The binder covers a face of a bacterial polymer-forming cytoskeletal protein that is built mostly from strands. Exposed isoleucines run across this face, flanked by glutamates, glutamines and threonines, so a partner meets hydrophobic and polar groups side by side. The binder is a nanobody, and both chains are numbered sequentially, without an antibody scheme. Every structure and outcome here is computed, with no affinity measurement behind it.

Target sequence: MSRIDSSSPRTAMITDQVEIKGTLAFDGSLEFNGIFEGEIISQGTLTIGSEAVIKAEIQAAKVIIRGKVQGNIIATESVEVCDKAELFGDVQTAKFIVAEAAVFRGRSDPIDGKSAAPEFAPVFRRLTPAPKSR

Starting binder: QVQLVESGGGLVQAGGSLRLSCAASGSIDEFSMAGWYRQAPGKQRELVAAINRQGIPNYADSVKGRFTISRDNAKNTVYLQMNSLKPGDTAVYYCNLWRRSDDESKSYWGQGTQVTVSS

A model of the two together, with the target as the first chain:
């Protein structure tokens, strides 16, 4: 007997053979492994795979970066720049995590007026001044 | 530098309506993406609605069917029509606009406008 499995995560996946230009909007979770240019809008989680190359303005709840991103990110819950990932652009989020082997070049600002200093990225914590409000 | 002017907040009874507007001033050719966020006391700021350069909207589940985001590209202004307001919509509302055609994308925030919904 087959049944709808309510415990399964709903993660869409776009493979590394895909190139998209435009606006990508999704609910739930998306793992993107291709090439993207434009805008990404979600209330959920975006995972950018290690093969992905993204040039975009991104709005989401959580963003996990394992690949390369150029552009600004507003993530209401968190942004994580994993080992070997690269992010060039500004980040506004409640929790910002930058791995030791990650590359981050930009400004990080709190989204809600609280400081969201990176917790696992000593290099950026030593170099990042207090965020400026607009 | 770009400055954002928010207006339209206030006190309203439950079931009522408000229309927020956010106009960009300064030298900006056209915004590429815009959003309204809100923050209630003790909570994280959350995205309420966003609208892309083509006018395609995206909404938080809690406001779908009640709120409508729209944009007037000629005036670099974004609107949030809020209908059927509930006490849970009480928050400071912030607009966010992203500038188009820069080497480096940059976003701008308004100072916030209070929306209070009484029972």

At the start, the binder's Met33, in CDR1, lies against target Glu39, Ile41, Glu57 and Gln59. CDR2 reaches target Thr23, Glu39, Ile41 and Gln43, while Trp98, in CDR3, covers target Glu57, Asn72 and Ile74. The framework extends the interface to target Gln92, Ile111 and Asp112. Each round makes replacements in the template, the best binder so far, and is judged against it.

In round one, glutamate in place of Gln54, with glycine in place of Asp103, seems to enhance predicted affinity. Position 54, in CDR2, has no stable contact before or after, and position 103, in CDR3, merely loses a glancing touch on target Gln70. The contacts do not explain the gain. Both replacements enter the template.

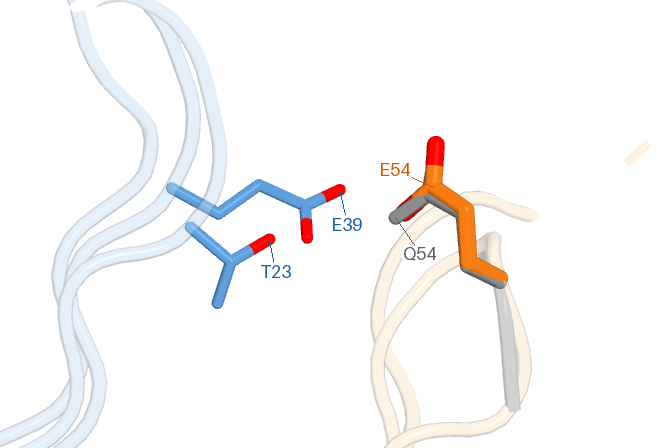
Glutamate (orange) in place of Gln54 (gray) near target Thr23 and Glu39 (blue), with the old binder laid onto the new pose. Here and below, any dashes link polar atoms that lie close in one sampled model; the text counts only contacts that most of the models share.

Round two puts threonine in place of Ser101, asparagine in place of Asp102 and lysine in place of Ser107, all in CDR3. The modelled hold on the target is far looser, and the template stands. Of the old residues only Ser107 reaches the target, grazing its Ile74 and Gln92. A long, charged lysine may fit poorly there, but the variant cannot be placed reliably and the three changes cannot be separated.

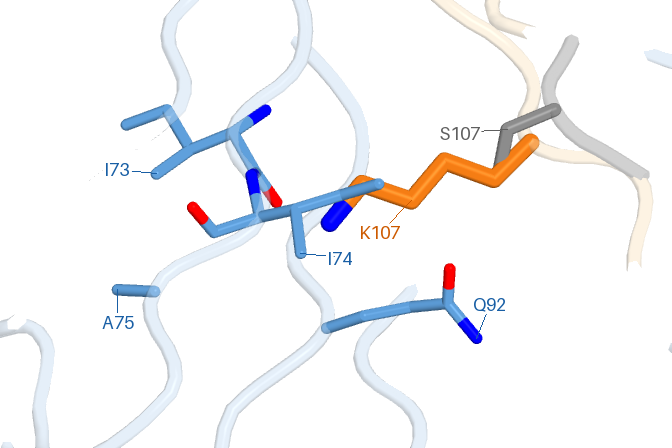
Lysine in place of Ser107, laid onto the earlier design's pose, near target Ile74 and Gln92.

Round three grafts on serine in place of Asn52, valine in place of Ile56 and phenylalanine in place of Trp98, and the computed grip improves. In CDR2, Ser52 preserves the hydrogen bond to target Thr23 and also nestles against it, while Val56 gains contact with the same threonine. Phe98 still covers target Glu57, Asn72 and Ile74, exchanging Ile73 for Gln59. The binder's Met33 and Arg53 gain backbone hydrogen bonds to target Glu39, suggesting that the smaller side chains together let the loops settle closer. All three are kept.

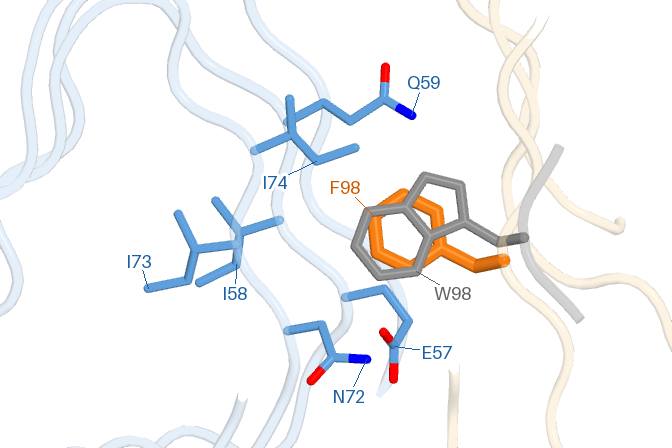
Phenylalanine in place of Trp98, among target Glu57, Gln59, Asn72 and Ile74.

In round four, the predicted effect of valine in place of Asn58 is better engagement of the target. The CDR2 asparagine rests on target Ile41 and hydrogen-bonds to target Gln43. Valine lies against target Ile41 and Ser42, and the binder's Asp61 takes over the bond to Gln43. Nearby packing shifts too, with binder Leu47 meeting target Gln59 as Phe98 leaves it. A compact hydrophobic side chain probably suits the exposed isoleucine better than an amide does. Val58 joins the template.

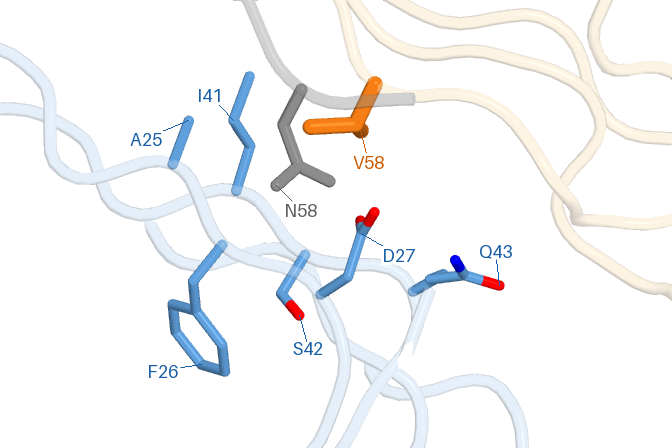
Valine in place of Asn58, beside target Ala25, Ile41, Ser42 and Gln43.

Arginine in place of Ser32, with serine in place of Arg53, appears in round five to raise the modelled affinity. Where Ser32 only brushes target Glu39 and Glu57, arginine forms salt bridges with both. Ser53 keeps the backbone hydrogen bond to target Glu39 and adds one through its hydroxyl. The binder's Glu54 also escapes the like charge of that glutamate and bonds to the backbone of target Thr23. This arrangement seems to match the acidic patch better, and both replacements are carried forward.

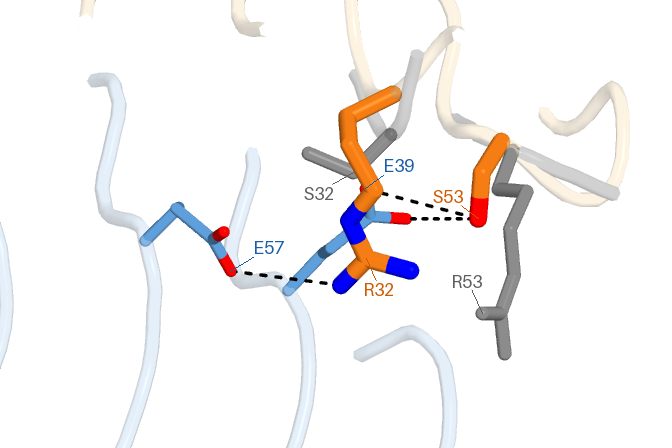
Arginine in place of Ser32 and serine in place of Arg53, with target Glu39 and Glu57.

The change in round six is tyrosine in place of Arg32 and leucine in place of Ala50. The predicted hold is looser, and neither is kept. Tyr32 lies against target Glu39 and Glu57 but cannot form salt bridges. Leu50, in CDR2, presses on target Ile41 and Gln59, which alanine scarcely reaches. Despite the added packing, binder Met33 loses its backbone hydrogen bond to target Glu39, and binder Arg45 its bond to target Ile111. The extra bulk may shift the binder on the strands.

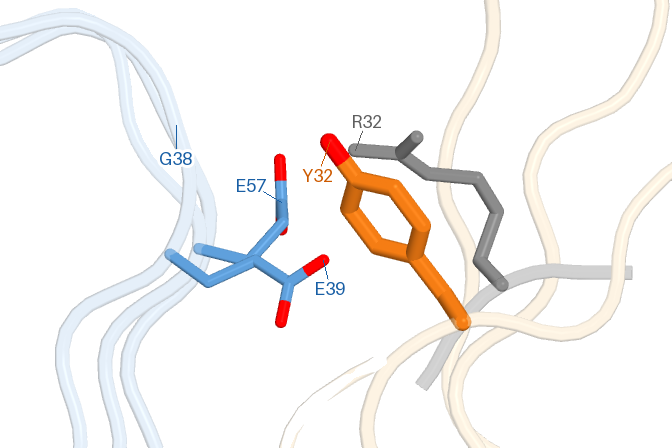
Tyrosine in place of Arg32, near target Gly38, Glu39 and Glu57.

In round seven, grafting on lysine in place of Met33, tyrosine in place of Ser52 and valine in place of Phe98 greatly loosens the computed grip. No trustworthy pose emerges, so only the old contacts offer clues. Lysine brings a charge into methionine's packed site, tyrosine needs much more room than serine beside target Thr23, and valine offers less surface to target Glu57 and Ile74. Any of these could contribute. The template is unchanged.

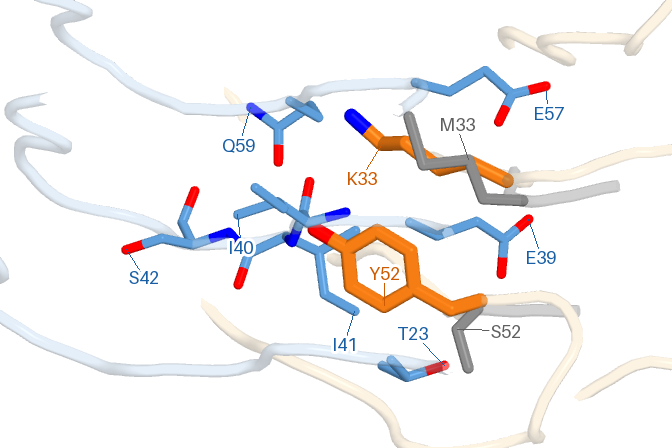
Lysine in place of Met33 and tyrosine in place of Ser52, laid onto the earlier design's pose, with target Thr23, Glu39, Ile41 and Glu57.

With isoleucine in place of Met33 and alanine in place of Arg99, predicted engagement in round eight improves on the template. Ile33 stays against target Glu39 and Glu57 and picks up Ile41, giving up target Ile58, Gln59 and the backbone bond to Glu39. Position 99, in CDR3, makes no lasting contact in either form. Elsewhere, binder Gln39 gains a hydrogen bond to target Asp112, and binder Arg32 loses its bridge to target Glu39. Packing one isoleucine against another may outweigh the losses, though Ala99 could act indirectly. Both are adopted.

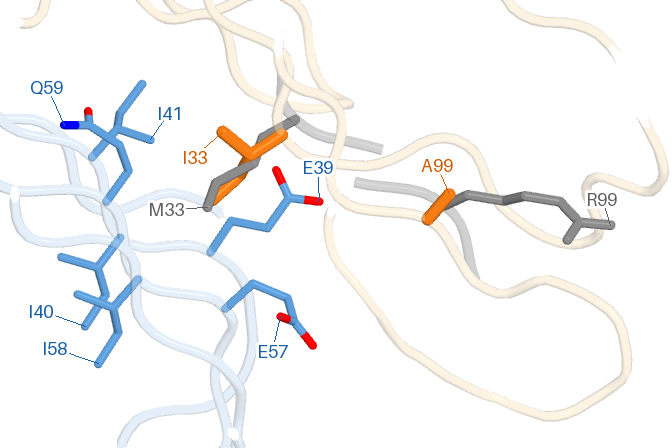
Isoleucine in place of Met33 and alanine in place of Arg99, with target Glu39, Ile41, Glu57 and Gln59.

In round nine, lysine in place of Arg32 and isoleucine in place of Phe98 seem to leave computed affinity about where it is. Lysine maintains the salt bridge to target Glu57. Ile98 covers target Glu57 and Ile74 but no longer Asn72, while binder Ile33 extends to target Ile58 and Gln59. Each replacement preserves the general chemistry of its position, which may explain the tolerance. Neither is taken up.

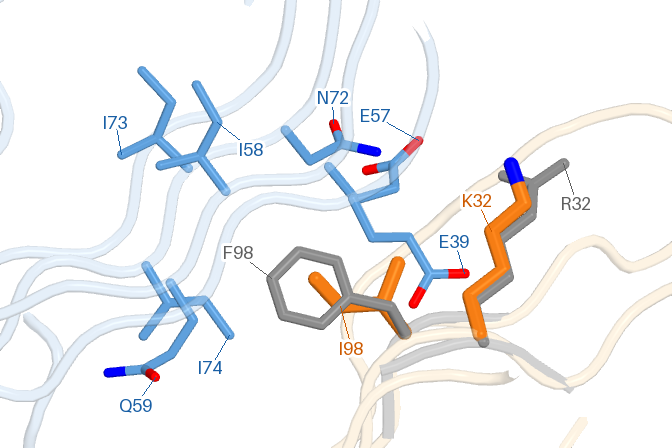
Isoleucine in place of Phe98 and lysine in place of Arg32, with target Glu39, Glu57, Asn72 and Ile74.

Round ten makes one change, lysine in place of Arg32. The modelled hold is neither clearly tighter nor looser. Lysine again pairs with target Glu57 and lies along it, while binder Ser107 loses its hydrogen bond to target Gln92. The two basic residues appear roughly interchangeable here, and the template retains arginine.

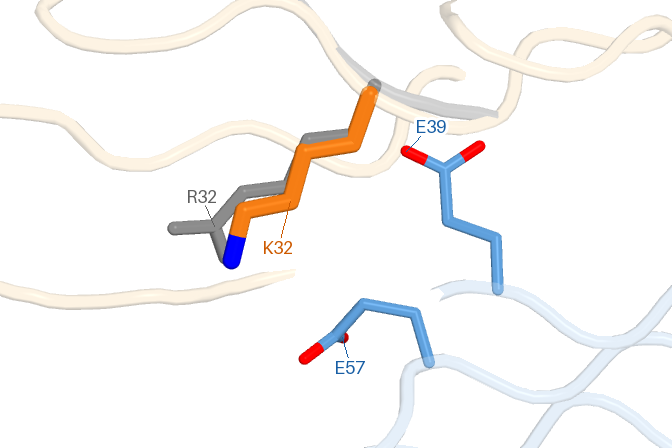
Lysine in place of Arg32, beside target Glu39 and Glu57.

Introducing phenylalanine in place of Ile33 and leucine in place of Ser107, in round eleven, sharply loosens the predicted grip. Phe33 keeps isoleucine's partners and adds target Gln59 and a backbone bond to target Glu39. Leu107 trades serine's hydrogen bond to target Gln92 for packing against that residue and target Ile74. Binder Arg32 loses its bridge to target Glu57. The larger side chains may strain the fit, but the contacts hardly account for so large a decline. Both are discarded.

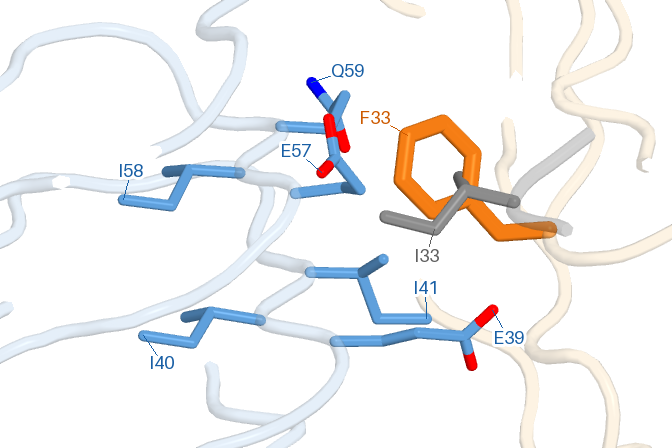
Phenylalanine in place of Ile33, among target Glu39, Ile41, Glu57 and Gln59.

In round twelve, the computed effect of arginine in place of Ile51 is reduced engagement. Either residue only skims target Ile41, so this CDR2 position probably acts through its neighbours. Binder Ser53 loses its hydrogen bonding to target Glu39, and binder Arg32 swings from target Glu57 to Gly38 and Glu39. Isoleucine may help support the loop's shape, and it stays.

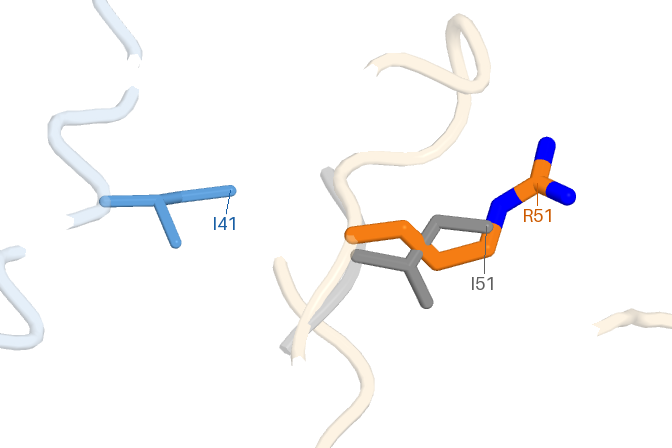
Arginine in place of Ile51, near target Ile41.

Methionine in place of Ser52, phenylalanine in place of Val56 and alanine in place of Ser105 appear in round thirteen to diminish predicted affinity severely. In the template, Ser52 hydrogen-bonds to target Thr23, Val56 rests on target Met1 and Thr23, and Ser105, in CDR3, makes a backbone bond to target Asn72. Alanine could in principle keep a backbone bond, so crowding around the threonine is a plausible cause, although the variant's placement is too uncertain to tell. None is retained.

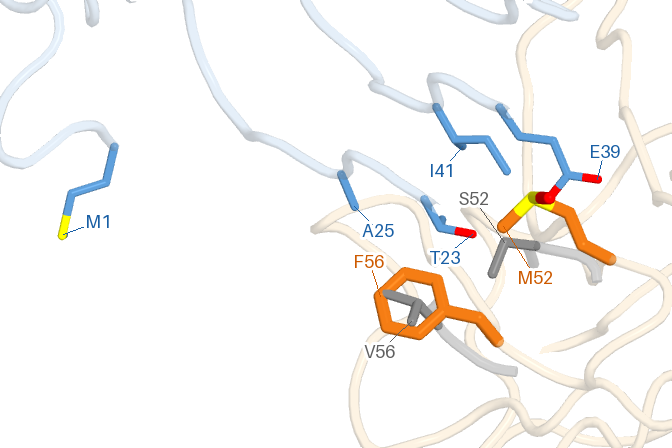
Methionine in place of Ser52 and phenylalanine in place of Val56, with target Met1, Thr23, Ala25 and Ile41.

Round fourteen brings arginine in place of Ser52 and glycine in place of Ser107. The expected hold is much looser, and the template keeps both serines. The replacements remove the hydroxyls that bond to target Thr23 and Gln92, and arginine adds considerable bulk. Without a dependable model of the complex, the share of each remains unknown.

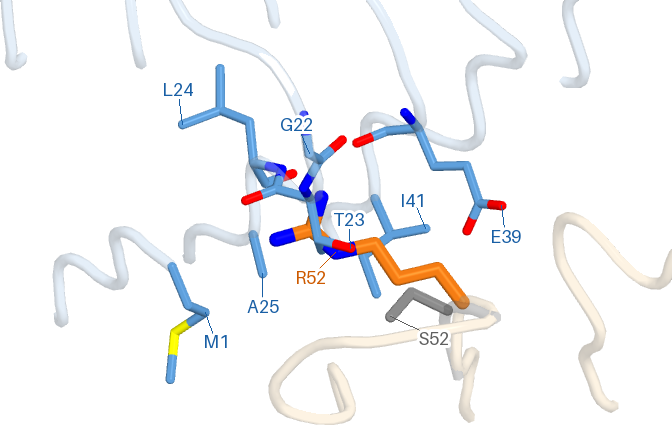
Arginine in place of Ser52, laid onto the earlier design's pose, near target Thr23, Glu39 and Ile41.

In round fifteen, grafting on leucine in place of Arg32 and serine in place of Ala50 leaves the modelled grip essentially unchanged. Leucine forfeits the salt bridge to target Glu57 and makes only faint contact. Ser50, however, turns alanine's marginal contact with target Gln59 into a hydrogen bond, and binder Ile33 gains a backbone bond to target Glu39. The bridge thus seems dispensable when other contacts compensate. Neither replacement is carried forward.

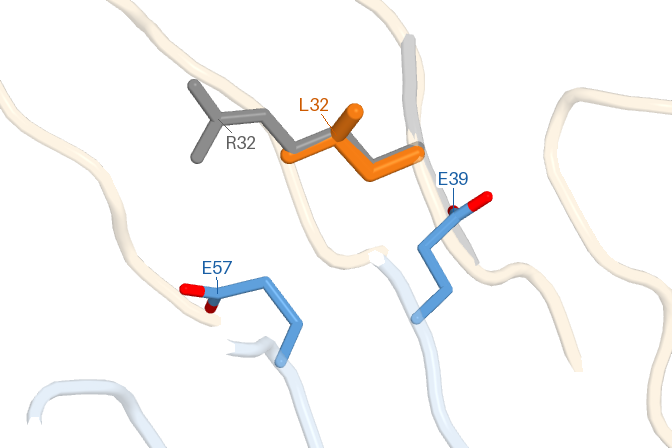
Leucine in place of Arg32, near target Glu39 and Glu57.

The best design overall is the template from round eight, which includes the replacements of rounds one, three, four and five. It is predicted to bind far better than the starting nanobody, and its interface is modelled with confidence.

Final binder: QVQLVESGGGLVQAGGSLRLSCAASGSIDEFRIAGWYRQAPGKQRELVAAISSEGVPVYADSVKGRFTISRDNAKNTVYLQMNSLKPGDTAVYYCNLFARSDGESKSYWGQGTQVTVSS

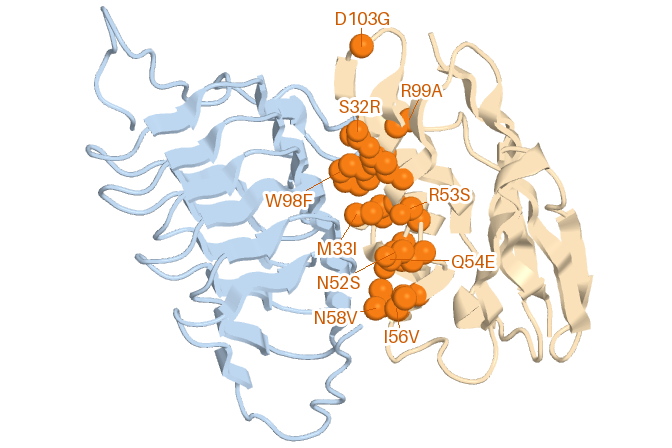
The whole final complex, with the target in pale blue, the binder in pale orange and the side chains that differ from the start as orange spheres.

The predictions favor moderately sized hydrophobic side chains over the target's isoleucines: binder Ile33 and Val58 against target Ile41, and phenylalanine or isoleucine at position 98 against target Ile74. Only the benefit of Val58 is shown by a lone replacement. Around this core they favor small polar residues, with binder Ser52, Ser53 and Ser107 bonding to target Thr23, Glu39 and Gln92 respectively, and a compact Val56 beside the threonine. Arginine or lysine at binder position 32 suits target Glu57, though that charge is not essential. The unaltered framework completes the interface, with Tyr37 on target Ile74, Trp109 on target Gln92 and Ile111, and Lys64 paired with target Asp27.

The predictions disfavor arginine at binder position 51 and, more broadly, added bulk on this face. Every variant with a large residue at 52, with lysine or phenylalanine at 33, or without serine at 107 fares far worse, though each carries other replacements too. In these models the target rewards compact side chains and well-placed hydrogen bonds more than added contact alone.